# Mutations in an antibody Fv directed at a bacterial inorganic diphosphatase

The target is a bacterial inorganic diphosphatase, whose residues are written without a prefix: MIKVFIQDEAGSYDRNLHNEKTLEYKSTFRISRPYPYPYGFIIGTSAEDKDNVDCYVITNERLKTGTIVECEPIGLLEQVEDGEVDHKILAVIPGEDSELGEGLLEVFRDFISHVLGKRASVGRLLPREAALRHIQAFRDA

The starting Fv, numbered sequentially along its heavy (H:) and light (L:) chains, is: VH: QVQLQESGPGLVKPSQTLSLTCTVSAYSFSSDYDWNWIRQHPGKGLEWIGYIVDSGFTVYNPSLKSRVTISRDTSKNQFSLKLSSVTAADTAVYYCARIDVEDLRASWGQGTTLTVSS VL: DIQMTQSPSSLSASVGDRVTITCRASQNIGKFLAWYQQKPGKVPKPLIYSASTLESGVPSRFSGSGSGTDFTLTISSLQPEDVATYFCHQYLYEPFTFGAGTKLELK

All structures and changes in binding described here are computed, and none is measured.

(1) Binding under glutamate in place of H:Leu104 and histidine in place of L:Gly30 is predicted to be severely impaired. In the parent sequence, the CDR-H3 leucine rests against Arg133 and the CDR-L1 glycine grazes Gln136. The candidate cannot be placed reliably on the target, so its contacts offer no explanation, and it is discarded.

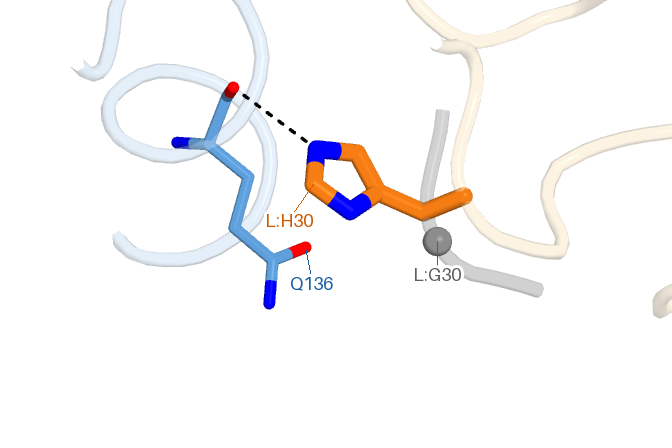
Histidine in place of L:Gly30 near Gln136, with the old side chain in gray, the new in orange and target residues in blue. Dashes in these pictures mark polar contacts in a single prediction; the description keeps to bonds found in a majority of the models.

(2) Here tyrosine in place of L:Phe32 and isoleucine in place of L:Leu92 are examined. Predicted binding is enhanced. The tyrosine retains the ring's packing on Arg133 and adds a hydrogen bond to Glu129, while the CDR-L3 isoleucine lies against Arg133, Gln136 and Ala137, as leucine does. The added hydroxyl plausibly helps, although neither mutation is tested alone. Both enter the parent sequence.

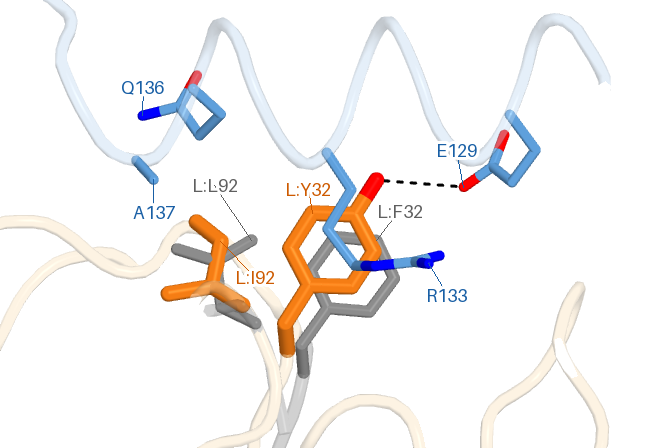
Tyrosine in place of L:Phe32 and isoleucine in place of L:Leu92, with Glu129, Arg133, Gln136 and Ala137.

(3) Modelled affinity following leucine in place of L:Ile92 and phenylalanine in place of L:Glu94 turns out lower. Leucine keeps Arg133 and Ala137 but misses Gln136. Whereas the glutamate packs against Val85, phenylalanine only brushes Val85 and His87, and neighbouring L:Tyr93 loses Val85 and His134. The larger ring may unsettle CDR-L3. The parent sequence stands.

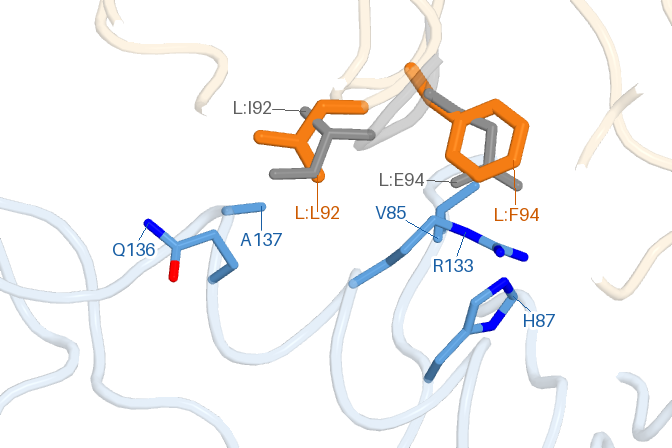
Leucine in place of L:Ile92 and phenylalanine in place of L:Glu94, with Val85, His87, Arg133, Gln136 and Ala137.

(4) With tyrosine in place of H:Val53 and leucine in place of L:Glu94, the binder is expected to bind far less avidly. The original residues pack against Arg124 and Val85, respectively. Tyrosine may be too bulky for this CDR-H2 position, but no dependable complex emerges to support that inference. Neither mutation is kept.

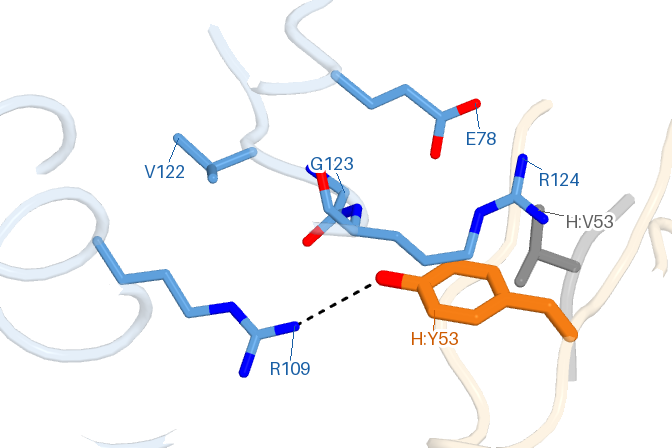
Tyrosine in place of H:Val53, with Glu78, Arg109, Val122, Gly123 and Arg124.

(5) Binding under arginine in place of L:Tyr93 is predicted to be improved. Tyrosine touches Val85, His134, Ala137 and Phe138, whereas arginine keeps only the last two, so these contacts do not explain the gain. The mutation is isolated, however, and can be credited. It joins the parent sequence.

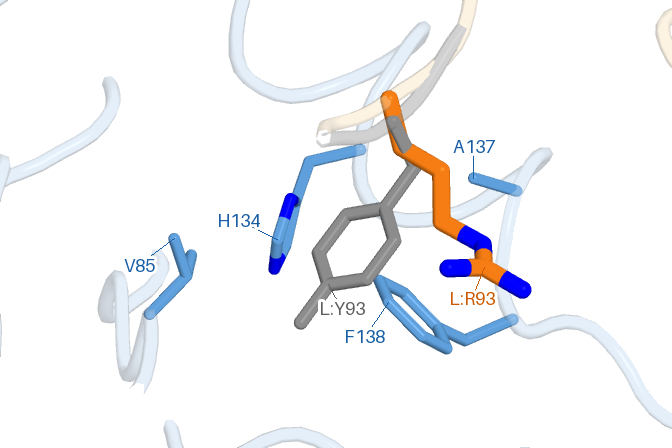
Arginine in place of L:Tyr93, with Val85, His134, Ala137 and Phe138.

(6) Here aspartate in place of H:Thr58 and tyrosine in place of L:Gln27 are examined. Computed binding is greatly diminished. Aspartate, like threonine, scarcely reaches Val80. The glutamine hydrogen-bonds to the backbone of Ala137, while tyrosine makes no lasting contact. That loss may matter, as may added negative charge near an acidic target loop. The candidate is dropped.

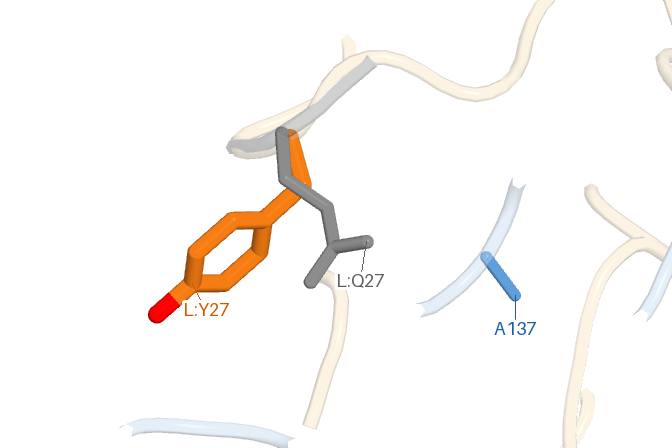
Tyrosine in place of L:Gln27, with Ala137.

(7) Predicted affinity following asparagine in place of H:Asp32 and tryptophan in place of H:Tyr51 turns out much lower. The aspartate lightly touches Arg124, and the tyrosine skims Glu78, His87 and Arg124. The candidate docks differently, with asparagine hydrogen-bonded to Arg128 and tryptophan against Pro127. These contacts belong to another arrangement and evidently do not compensate. The parent sequence is retained.

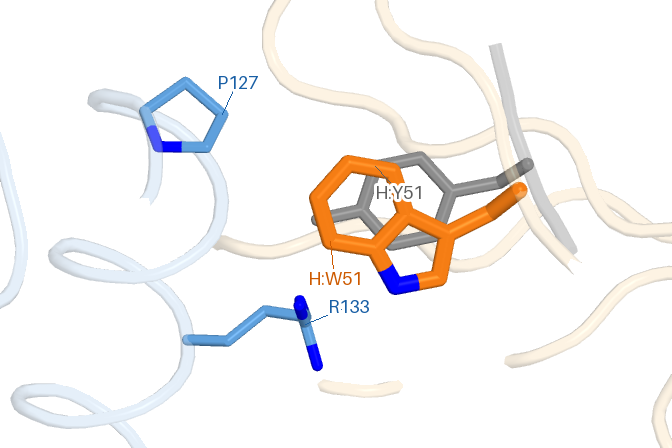
Tryptophan in place of H:Tyr51, with Pro127 and Arg133 and the old binder superimposed on the new pose.

(8) With glycine in place of L:Tyr91 and leucine in place of L:Ile92, the binder is expected to bind much less avidly. Glycine gives up a marginal contact with Arg133, and leucine again misses Gln136. Although H:Glu102 gains a salt bridge to Arg133, H:Val101 leaves Leu126 and H:Leu104 leaves Arg133. The tyrosine may therefore support the adjacent CDR-H3. Both mutations are set aside.

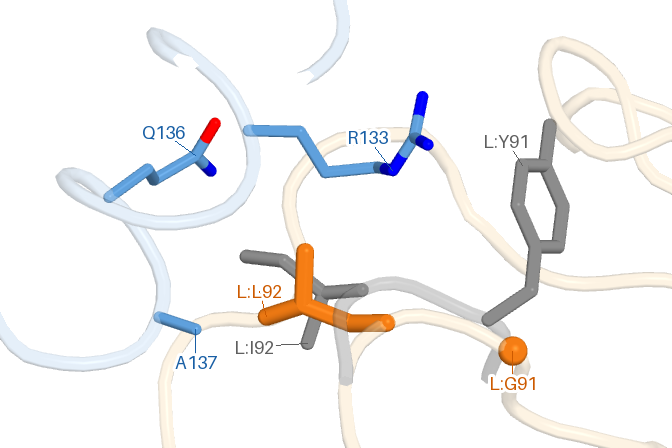
Glycine in place of L:Tyr91 and leucine in place of L:Ile92, with Arg133, Gln136 and Ala137.

(9) Binding under valine in place of H:Phe57 and phenylalanine in place of L:Tyr32 is predicted to be strongly impaired. The CDR-H2 ring spreads across target strand residues Glu78 to Val80 and Ser121 to Gly123, of which valine reaches only Val80 and Gly123. L:Phe32 still packs on Arg133, but L:Ile92 no longer does. Reduced coverage of the strands is a likely cause, and the candidate is discarded.

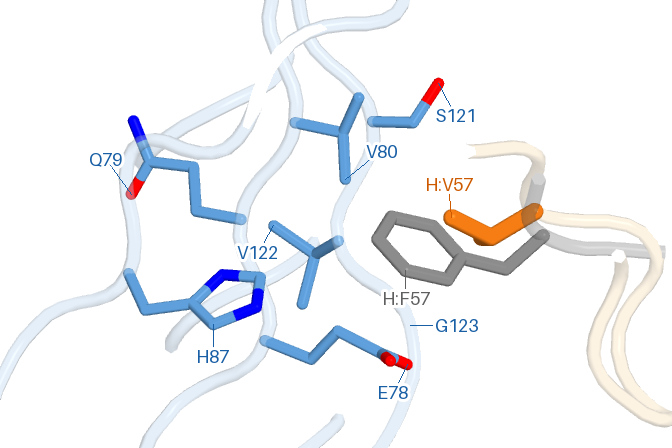
Valine in place of H:Phe57, with Glu78 to Val80, His87 and Ser121 to Gly123.

(10) Here aspartate in place of H:Ser55 and phenylalanine in place of L:Tyr32 are examined. Modelled binding is sharply diminished. The binder shifts, so that aspartate lacks even the serine's faint contact with Arg109, and the ring at L:32 moves from Arg133 to Gln136 and Ala137. A second decline with L:Phe32 suggests that the hydroxyl is useful, though neither candidate isolates it. The parent sequence stays.

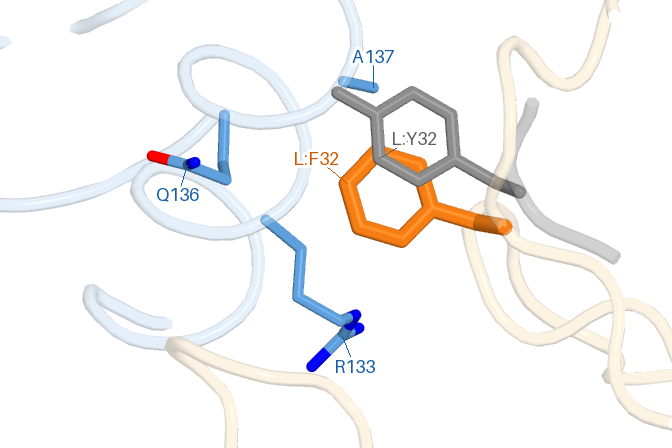
Phenylalanine in place of L:Tyr32, with Arg133, Gln136 and Ala137 and the old binder superimposed on the new pose.

(11) Computed affinity following threonine in place of H:Ile99 and serine in place of L:Glu94 turns out higher. Neither residue at H:99 holds a stable target contact, and serine surrenders the glutamate's hydrogen bond to His87 and most of its contact with Val85. The benefit may be indirect: in CDR-H3, H:Val101 now packs on Pro127, and both it and H:Glu102 form backbone hydrogen bonds to Arg133. The pair enters the parent sequence.

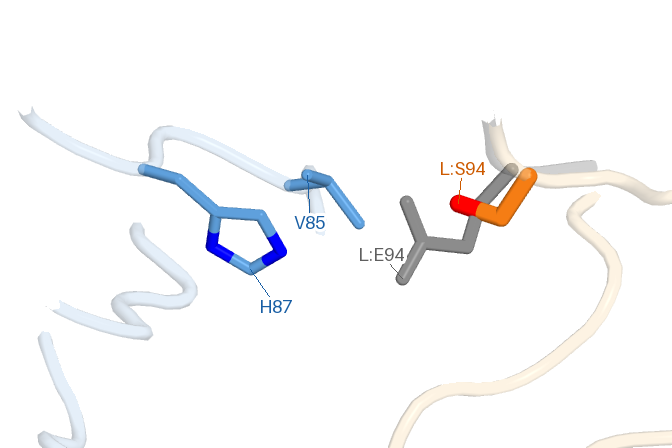
Serine in place of L:Glu94, with Val85 and His87.

(12) With serine in place of H:Asp34, the binder is expected to bind about as before. The CDR-H1 aspartate forms a salt bridge with Arg124 but lies near the like-charged Glu78. Serine hydrogen-bonds to Arg124 instead, so weaker attraction and relieved repulsion may roughly cancel. The aspartate is kept.

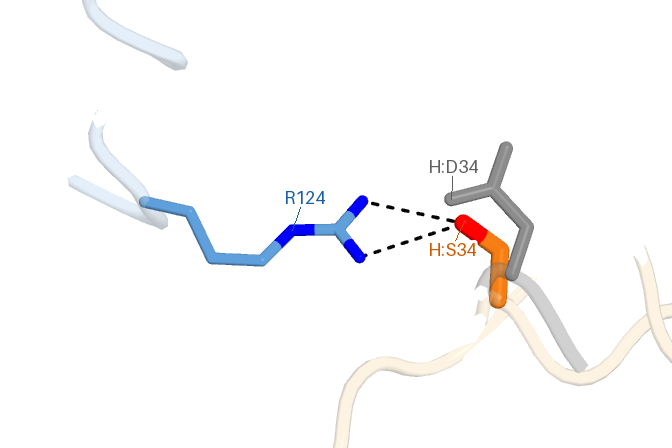
Serine in place of H:Asp34, with Arg124.

(13) Binding under glutamate in place of L:Gly30 and glutamine in place of L:Ser94 is predicted to be essentially preserved. Both longer side chains reach further, glutamate packing on Gln136 and glutamine packing on Val85 and hydrogen-bonding to His87. Meanwhile H:Glu102 approaches the like-charged Glu129, and L:Tyr32 switches its hydrogen bond from Glu129 to Gln136, perhaps offsetting the gains. The parent sequence is unchanged.

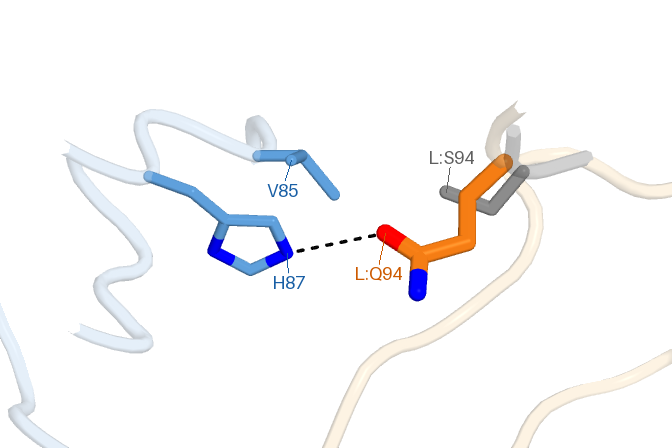
Glutamine in place of L:Ser94, with Val85 and His87.

(14) Here histidine in place of L:Gln27 and phenylalanine in place of L:Arg93 are examined. Predicted binding is diminished. Histidine loses the bond to the Ala137 backbone. Phenylalanine adds packing on Val85 and His134 but forfeits the salt bridge that arginine makes with Glu48 in the present parent sequence. Framework residue H:Lys65 also loses its bonds to Gly83 and Glu84. These polar losses appear to outweigh the packing, and neither mutation is adopted.

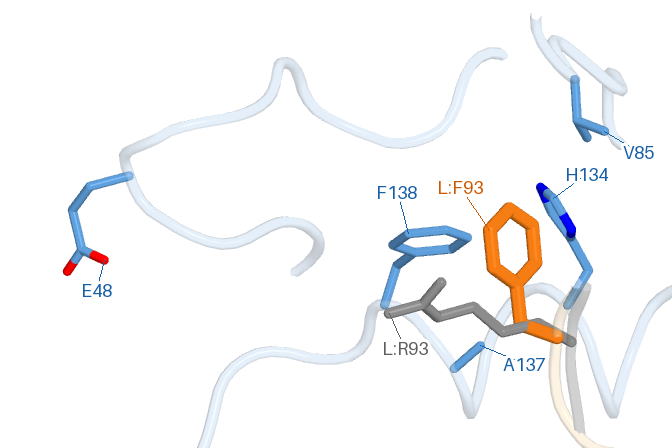
Phenylalanine in place of L:Arg93, with Glu48, Val85, His134, Ala137 and Phe138.

(15) Modelled affinity following serine in place of both H:Phe57 and H:Leu104 turns out far lower. No credible docking is found, presumably because small polar side chains replace the hydrophobic packing on the target strands and on Arg133 at once. The candidate is dropped.

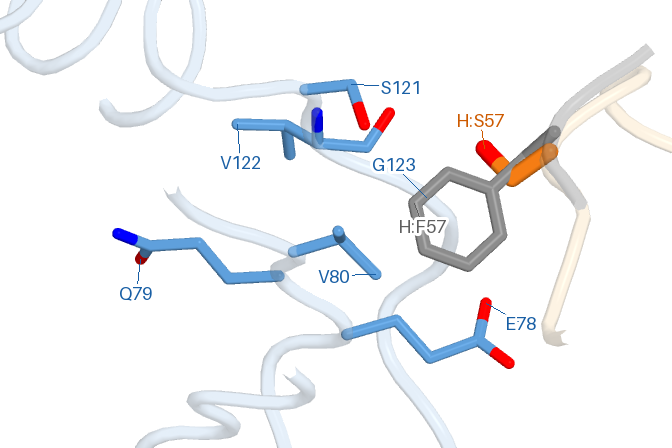
Serine in place of H:Phe57, overlaid on the earlier pose, with Glu78 to Val80 and Ser121 to Gly123.

(16) With tyrosine in place of H:Asp34 and histidine in place of L:Gly30, the binder is expected to bind far less avidly. Tyrosine abandons the salt bridge and only skirts Glu78, Arg124 and Leu126, while H:Ser31 loses its packing on Arg124 and H:Tyr51 its hydrogen bond to Glu78. Histidine hydrogen-bonds to the Gln136 backbone, but L:Gln27 trades Ala137 for Glu48. Since serine is tolerated at H:34, bulk seems a likelier problem there than lost charge, though the histidine may contribute. Neither is kept.

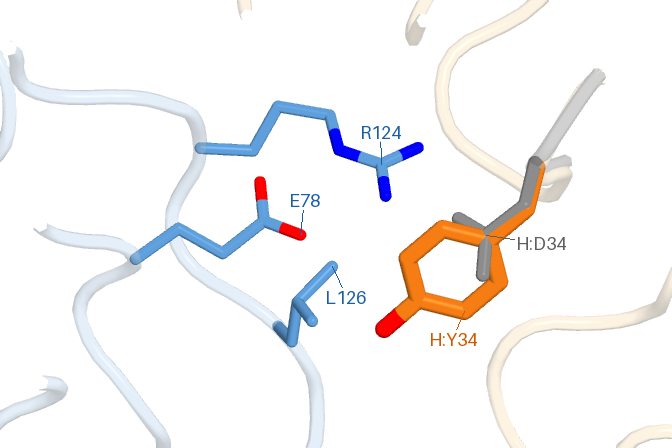
Tyrosine in place of H:Asp34, with Glu78, Arg124 and Leu126.

(17) Binding under leucine in place of H:Glu102 is predicted to be roughly preserved. Leucine maintains the packing on Pro127, although both CDR-H3 backbone bonds to Arg133, the H:Val101 contact with Pro127 and the L:Tyr32 bond to Glu129 disappear. The contacts do not explain why this costs so little. The glutamate remains.

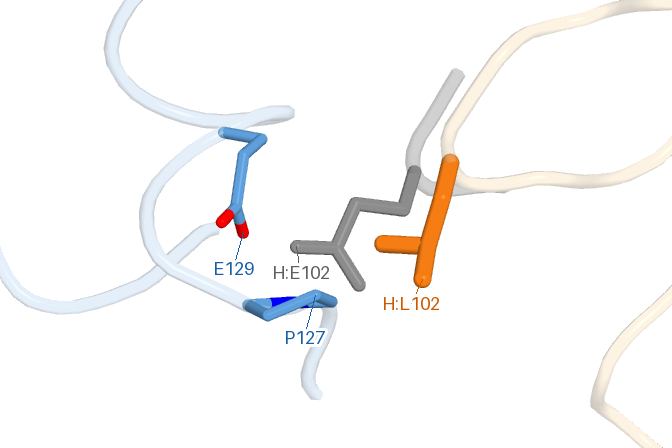
Leucine in place of H:Glu102, with Pro127 and Glu129.

The best design overall is candidate 11, which carries H:Thr99, L:Tyr32, L:Ile92, L:Arg93 and L:Ser94. It has a confidently modelled interface and is predicted to bind far better than the starting Fv.

Its sequence is: VH: QVQLQESGPGLVKPSQTLSLTCTVSAYSFSSDYDWNWIRQHPGKGLEWIGYIVDSGFTVYNPSLKSRVTISRDTSKNQFSLKLSSVTAADTAVYYCARTDVEDLRASWGQGTTLTVSS VL: DIQMTQSPSSLSASVGDRVTITCRASQNIGKYLAWYQQKPGKVPKPLIYSASTLESGVPSRFSGSGSGTDFTLTISSLQPEDVATYFCHQYIRSPFTFGAGTKLELK

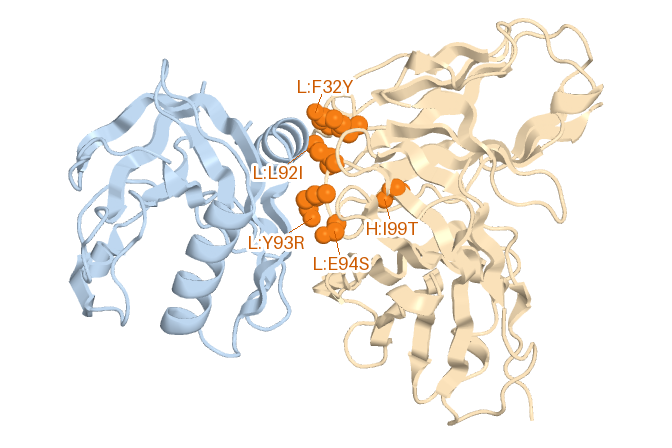
The final complex, with the target in pale blue, the binder in pale orange and side chains that differ from the start as orange spheres.

On the target's strands, the predictions favor a broad aromatic ring at H:57, compact H:Val53 against Arg124, and a small hydrogen-bonding residue, aspartate or serine, at H:34. Along the helical surface from Glu129 to Phe138, they favor leucine at H:104 and tyrosine at L:32 against Arg133, isoleucine at L:92, and glutamine at L:27 for the Ala137 backbone. Positive side chains suit the acidic loops, with L:Arg93 meeting Glu48 and H:Lys65 meeting Glu84. H:102 accepts glutamate or leucine, and L:94 accommodates serine or glutamine.

The predictions disfavor shrinking H:Phe57 or L:Tyr91, making H:104 polar, enlarging H:34, H:51 or H:53, and placing rings at L:27 or L:30 or hydrophobic residues at L:94. These cautions come from paired mutations, so each remains an inference about the individual position.